The target is a PEP-CTERM protein-sorting domain-containing protein from Rubritalea.

Target sequence: MYTLATRKVYGLTFILLLSSLDGHSAIVAGQTIGVDFGTTAATNNFNSTNATGSFVMSSLIDTDGSTVSGVELSVAGIDFSNADPNIGAPSGAEPVVFNESNLLDFSGGFGSPVNTLTLNFTGLDDGLMYELDLVSAFDGRNLAVTVSAGGDSIIIDTTSVNPTARFAELTSSGGELLMTVQSSDAVVINALALTAASVPEPGSVSLLGLGSLLFLLKRRRN

Starting binder: MLTELQKLRLPSDDGEYDIRFKAFRDDDGRYIFLKAIYKRNDDGELVPVEERKLYPNLTDDDKDELLKAIKEQVVKLAKFYVGSDVELDIEEI

The two are predicted to dock like this:
């Protein structure tokens, strides 16, 4: 009875640990998840949305067309979705991951003294680092959009030749990466791209130092 | 199939803009605006500068409340495109 109960507990624990390790984030270093906002469907492997209000994007694909299991994007604050050919044609200074179908349309928020879009990736791998590229373009006037991620902020001139905020070396916590897009005028978002990168390995000197210390301690005991 | 709900015209008080919206509902129950923006050029003529489809965030069930919400949204969207300090009228057409 004791031996059978012990085996069942170890078996359950082992299954739970394996499930956690194989888990719920399929994102790996080198993958890019693109999101295209607006009424025009992307012609590249971007996840397109014309939804308004608050919503969740699931079953995301990377730029190679592969599904990134377990990663979702929660979006809030969208009051409209639009195609706008008067957002000037792409200048060519934008990050190369974006194409014209990503840049000529947008979703947005308006009608409050301060308008905020909230974007939250969930199911990310906390062991990776991320680069975010976010495009907020509007040719009518400079909306002065503030993009915030990872405790940092970048102000976009929405009329500039490259109206992109770029954040490097972001990390997730609990699988979450929160971004906000804010303006005291109106906010627009055309597209974003999240690229996963590996974290540099701990230095081999640290591992050798620990091994040498353990070896020295063992010899002192004799 | 689109079902037309309303047509609206929003001329600006300064005469620089004339904005038009047609509101529709599609077969899936989603609302669609067709937006047309006319802007006065250097020769003093109102010329079309934009014609686009957009999806507004509308959820009303009652017809009278829906038409009221359409008018409110159209005013806000027009001010978004031309600037919040631009005075606009609204007319059914």
């Amino acid at each position: 009875m004791y031996t059978l109960a012990t085996r069942k507990v170890y078996g359950l624990t082992f299954i739970l640990l394996l499930s956690s390790l194989d888990g719920h984030s399929a994102i790996v270093a080198g993958q890019t998840i693109g999101v295209d906002f607006g009424t025009t469907a992307a012609t590249n492997n971007f996840n397109s949305t014309n939804a308004t209000g608050s919503f969740v994007m699931s079953s995301l694909i990377d730029t190679d067309g592969s599904t990134v299991s377990g990663v979702e994007l929660s979006v809030a604050g969208i009051d409209f979705s639009n195609a706008d050919p008067n957002i000037g044609a792409p200048s060519g200074a934008e990050p190369v991951v974006f194409n014209e179908s990503n840049l000529l349309d947008f979703s947005g928020g308006f009608g409050s003294p301060v308008n905020t879009l909230t974007l939250n990736f969930t199911g990310l791998d906390d062991g990776l680092m991320y680069e975010l590229d976010l495009v907020s373009a509007f040719d009518g006037r400079n909306l002065a959009v503030t993009v915030s991620a990872g405790g940092d902020s970048i102000i976009i001139d929405t009329t500039s030749v490259n109206p992109t905020a770029r954040f490097a070396e972001l990390t997730s916590s609990g699988g979450e990466l929160l971004m906000t897009v804010q303006s005291s005028d109106a906010v627009v978002i055309n597209a974003l791209a999240l690229t996963a990168a590996s974290v540099p390995e701990p230095g081999s000197v640290s591992l050798l130092g620990l091994g040498s210390l353990l070896f020295l301690l063992k010899r002192r005991r004799n | 199939m689109l079902t037309e709900l309303q047509k609206l015209r929003l001329p600006s008080d300064d005469g620089e803009y004339d904005i038009r919206f047609k509101a529709f509902r599609d077969d899936d129950g989603r609302y669609i605006f067709l937006k047309a923006i006319y802007k006065r050029n250097d020769d003093g003529e109102l010329v079309p500068v934009e014609e686009r489809k957009l999806y507004p965030n509308l959820t009303d069930d009652d017809k009278d409340e829906l038409l009221k919400a359409i008018k409110e949204q159209v005013v806000k969207l027009a001010k978004f495109y031309v600037g919040s300090d631009v005075e606009l009228d609204i007319e059914e057409i």

All structures and binding effects described here were computed, not measured.

## Variant 1

With M1G, E50D and L54F, the modelled interface improved. Binder E50 had sat near the target's D84, and the shorter aspartate made no steady contact, possibly easing charge repulsion. Strand position 54 moved from target N82 to target F80, pairing two aromatics, while position 1 stayed out of contact. No single mutation could be credited, and all three were kept.

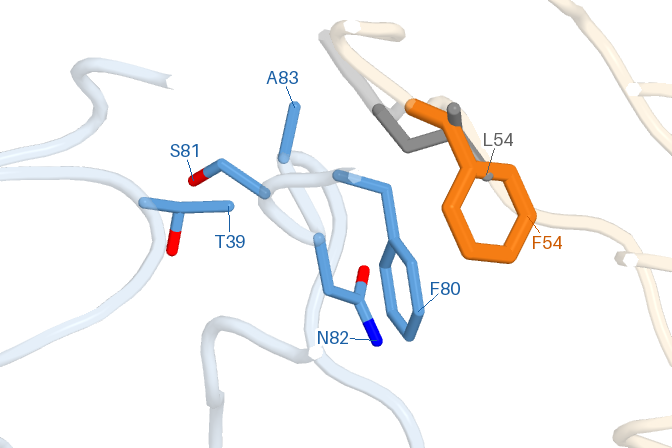
L54F near target F80 and N82, with the old side chain gray, the new one orange and target residues blue. Throughout, dashed lines are the polar contacts of just the one model drawn; the text follows the consensus of the predictions, so the two can differ.

## Variant 2

F54L, K76N and Y81F gave a much poorer predicted binder. The residues they replaced had rested against target F80, F110 and F138, respectively. The model could not place the variant reliably, so there were no new contacts to explain the drop.

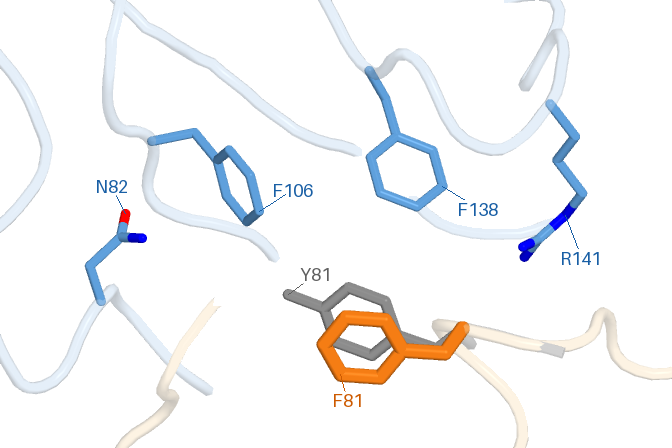
Y81F beside target N82, F106 and F138.

## Variant 3

Combining K53P, K76N and I90L made binding far less likely, by the model, and left the pose uncertain. Binder K53 had formed a backbone hydrogen bond with target A83, and proline has no amide hydrogen to donate. However, K76's contact with target F110 was also at stake. I90 had been off the interface.

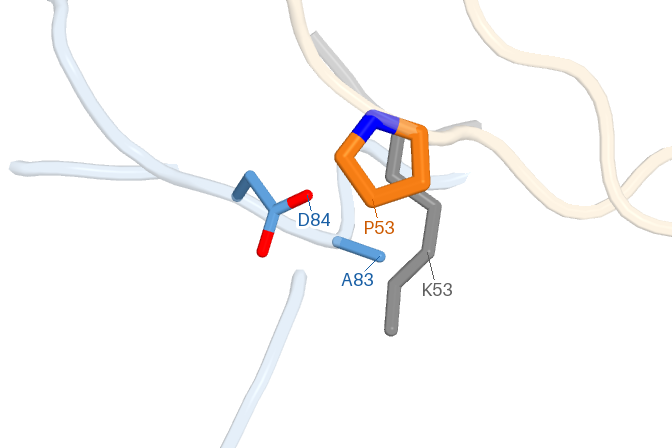
K53P overlaid on the earlier pose, near target A83 and D84.

## Variant 4

K76R, F80H and Y81I, all in the binder's helix, were far inferior by the score. No dependable complex emerged. Binder F80 had nestled among target F80, F106, F138, L143, A186 and V188, a greasy pocket that probably suits the more polar histidine poorly.

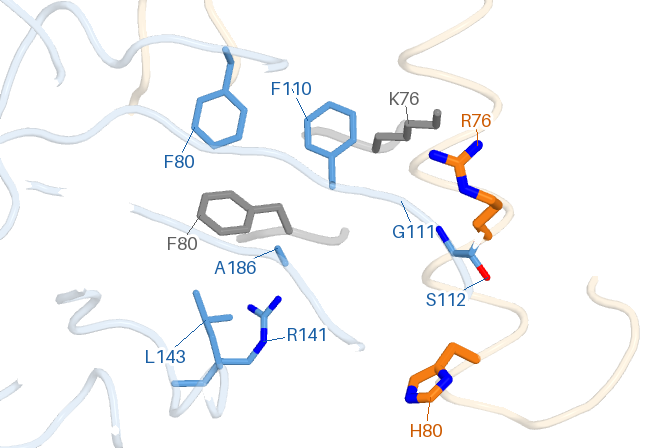
F80H and K76R overlaid on the earlier pose, near target F80, F110 and R141.

## Variant 5

The design carrying K53V, F54W, Y55T and Y81I was expected to bind much more weakly, and its placement was unresolved. Binder Y55 had lain against target N50, S81 and A83. Threonine could keep its backbone hydrogen bond to S81 but would cover less surface, one possible cost among four changes.

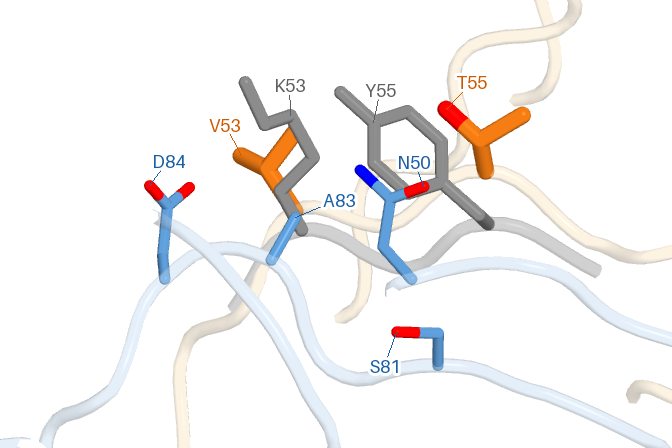
Y55T and K53V overlaid on the earlier pose, near target N50, S81 and A83.

## Variant 6

After E51Q, Q73M, L77K and F80K, the modelled interface deteriorated sharply, with no clear pose. Binder E51 and Q73 had only grazed the target, whereas L77 and F80 had pressed on its phenylalanines. Burying two lysine charges there was probably costly.

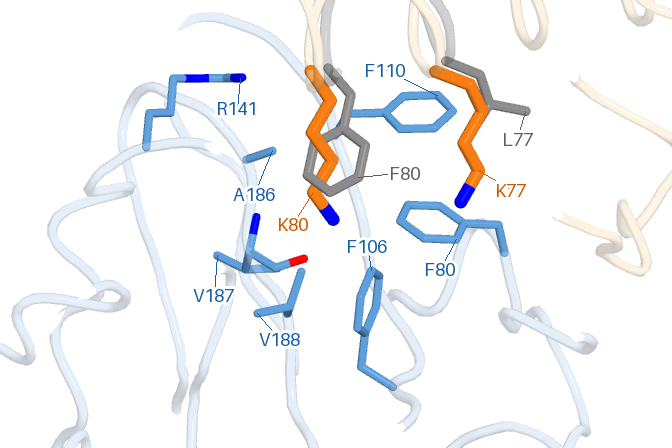
F80K and L77K overlaid on the earlier pose, near target F80, F106 and F110.

## Variant 7

R52N, Y81F and L88F produced a far poorer predicted binder. Binder R52 had touched target I87, Y81 had touched target F138, and L88 had no lasting contact. Without a trustworthy pose, the cause stayed unclear.

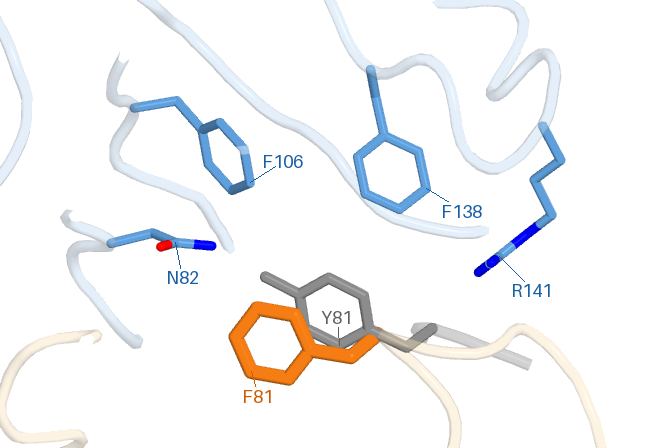
Y81F among target N82, F106, F138 and R141.

## Variant 8

With R52E, K76I and F80K, the design was much less likely to bind, by the model, which found no convincing placement. Lysine again replaced the ring filling the target's hydrophobic pocket, and glutamate added negative charge near target D84. Either could have hurt.

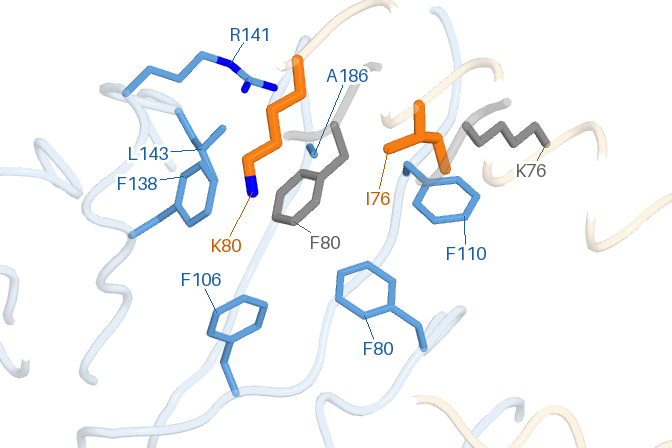
F80K and K76I overlaid on the earlier pose, near target F80, F110 and F138.

## Variant 9

E51D, R52K and K53R all preserved charge, yet the variant was far inferior by the score. Binder K52 gained a salt bridge to target D139, but D51 lost contact and R53 merely brushed target D84. Binder R30 and Y55 also lost their hydrogen bonds and packing, respectively, with target N50. The new ion pair apparently could not compensate.

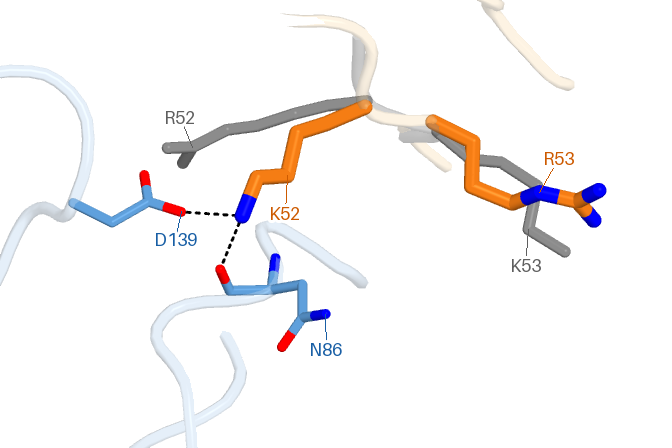
R52K and K53R near target N86 and D139, with the old binder overlaid on the new pose.

## Variant 10

R52L, Q73N and F80Y led to a much weaker expected binder with an uncertain pose. Position 52 had touched target I87, and position 73 had skimmed target D79. Tyrosine keeps the ring at 80, but its hydroxyl may be hard to accommodate in a nonpolar pocket.

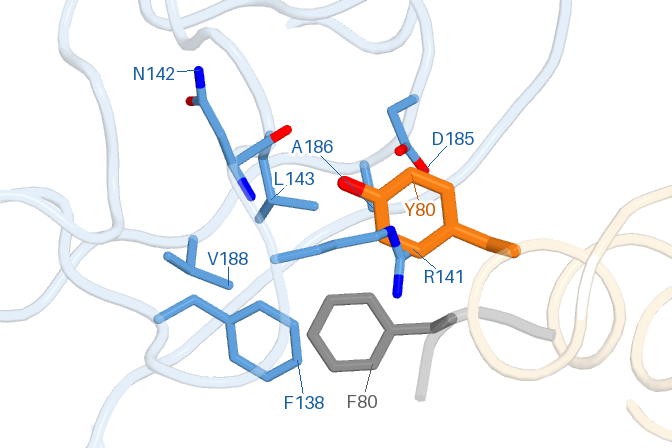
F80Y overlaid on the earlier pose, near target F138, L143 and V188.

## Variant 11

The modelled interface deteriorated severely with R30E, R52K, N57E and Y81D, leaving no reliable complex. Binder R30 had hydrogen-bonded to target N50, a donor role glutamate cannot fill. The other new acids replaced residues beside target D79 and F138, plausibly bringing repulsion and lost hydrophobic contact.

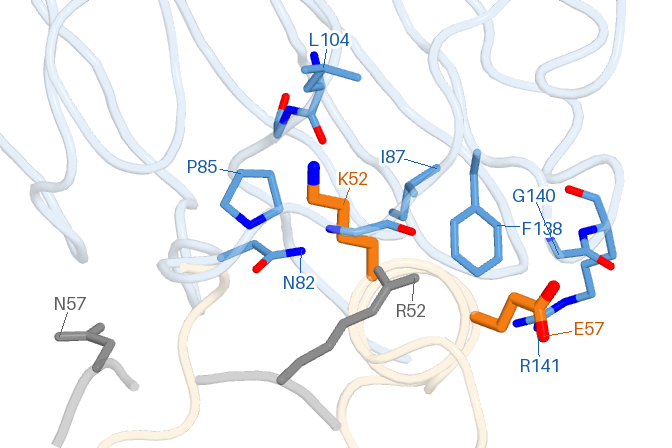
R52K and N57E overlaid on the earlier pose, with target N82, I87 and F138.

## Variant 12

K53L, F54L and Y55E made a far poorer predicted binder. Binder E55 kept the backbone bond to target S81 and hydrogen-bonded to target N50, but binder R30 lost its bond to N50's backbone. L53 made only glancing contacts, and L54 shifted from target F80 to N82. A polar contact may have been a poor substitute for the tyrosine ring.

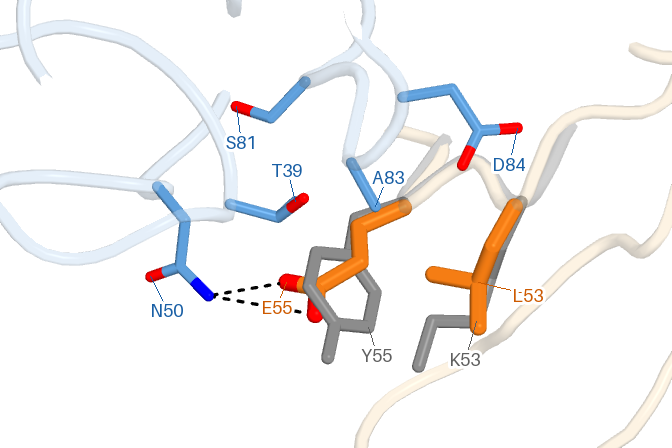
Y55E and K53L near target T39, N50, S81 and A83.

## Variant 13

R52N, K53P, F54L and D60P together were more likely to bind, by the model. Binder N52 traded packing on target I87 for a hydrogen bond to target D84, a natural partner for an amide. L54 settled against target N82, and binder Y81 regained a hydrogen bond to that residue. P60 made no steady contact. P53 gave up the backbone bond to target A83, so that bond was evidently dispensable.

Three of these mutations had appeared in losing variants, which suggests that their companions mattered. All four were carried into the best design so far.

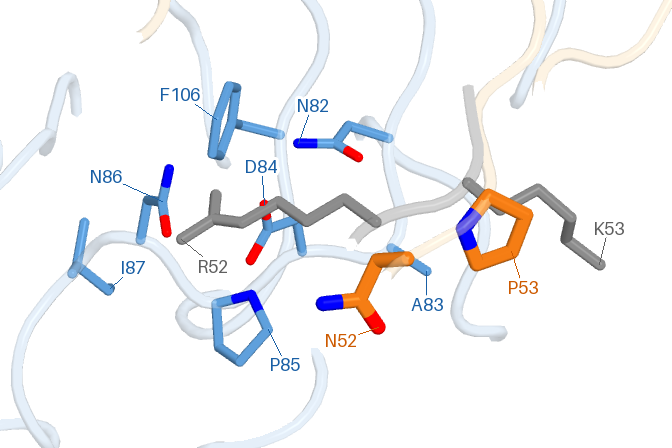
R52N and K53P near target A83, D84 and I87.

## Variant 14

Y55H, Y81W, V82T and G83W proved far inferior by the score, with no settled pose. The two binder tyrosines had engaged target T39, N50 and N82, while V82 and G83 had only brushed target R141. Two bulky tryptophans may have crowded the end of the helix.

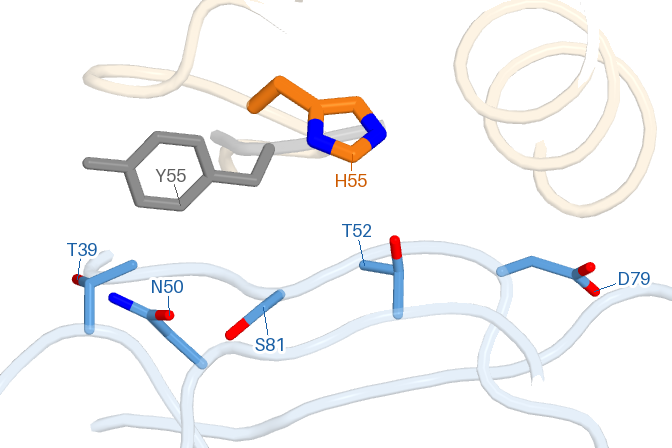
Y55H overlaid on the earlier pose, near target T39, N50 and S81.

## Variant 15

With Q73M, V74S, K76N and Y81F, the design was expected to be a stronger binder. Binder F81 exchanged the hydrogen bond to target N82 for packing on target F80 and F106, and binder L54 now reached target F80 too. M73 and N76 both stayed against target F110, while S74 remained out of contact.

Fuller coverage of the aromatic patch was a plausible cause. However, Y81F and K76N had both featured in earlier losses, so any benefit probably depended on context. All four mutations were kept.

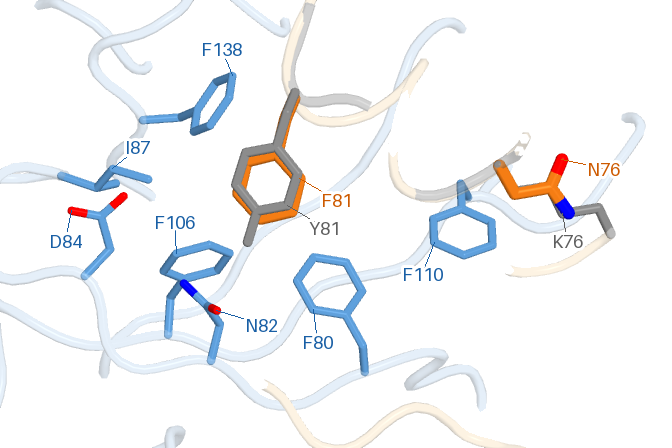
Y81F and K76N near target F80, F106 and F110.

## Variant 16

L54I, Y55F, G83A and S84T greatly lowered the likelihood of binding, by the model, and the pose became uncertain. Binder L54 and Y55 had lined target F80 to N82, and S84 had hydrogen-bonded to target D185. Extra branching or lost glycine flexibility might have mattered, but the contacts did not settle it.

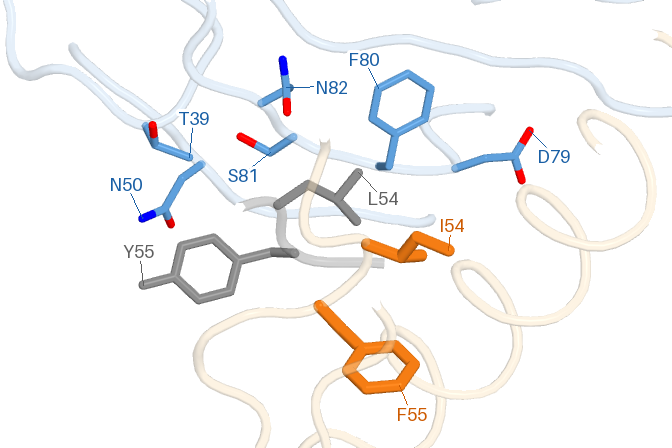
Y55F and L54I overlaid on the earlier pose, near target N50, F80 and N82.

## Variant 17

Y55N, N76I, F80Y and S84G yielded a much poorer predicted binder that could not be placed with confidence. They removed the ring lying on target T39 and N50, altered a contact with target F110, added a hydroxyl to the pocket residue and deleted the one bonding to target D185.

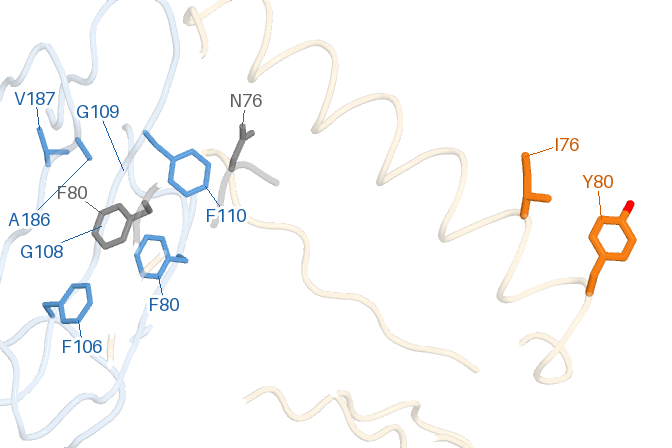
F80Y and N76I overlaid on the earlier pose, near target F80, F106 and F110.

## The overall best design

Variant 15 was the best, a far better predicted binder than the start, with a confidently modelled interface.

Final binder: GLTELQKLRLPSDDGEYDIRFKAFRDDDGRYIFLKAIYKRNDDGELVPVDENPLYPNLTPDDKDELLKAIKEMSVNLAKFFVGSDVELDIEEI

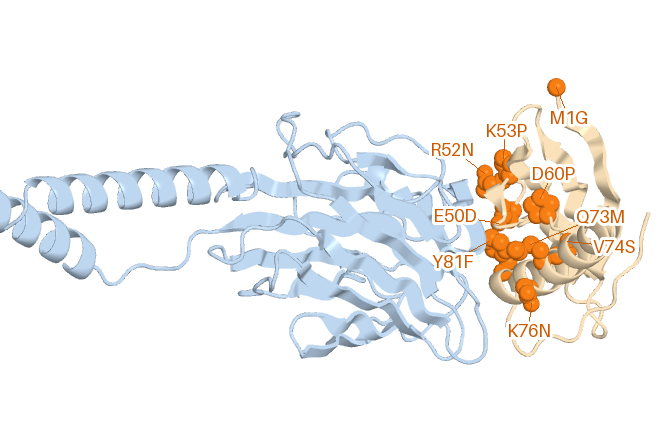
The final complex, with the target pale blue, the binder pale orange and side chains changed from the start as orange spheres.

## What this target wants

The predictions favored a hydrophobic helix face. Binder F80 filled the pocket of target F80, F106, F110, F138, A186 and V188, and its backbone bonded to target R141. M73, L77 and F81 added nonpolar packing, with N76 also against target F110.

They also favored pairing along the target's strand, with backbone bonds from binder Y55 and N57 to target S81 and D79, and L54 against target F80 and N82. Around the rim, polar binder side chains supplied hydrogen bonds: R30 to target N50, K35 to N82, N52 to A83's backbone and S84 to D185.

Every variant replacing binder F80 or Y55 fared far worse, so the predictions favor keeping those rings, preserving the contacts with target N50 and avoiding charges against the aromatic patch. Because mutations always came in groups, these position-level preferences remain inferences.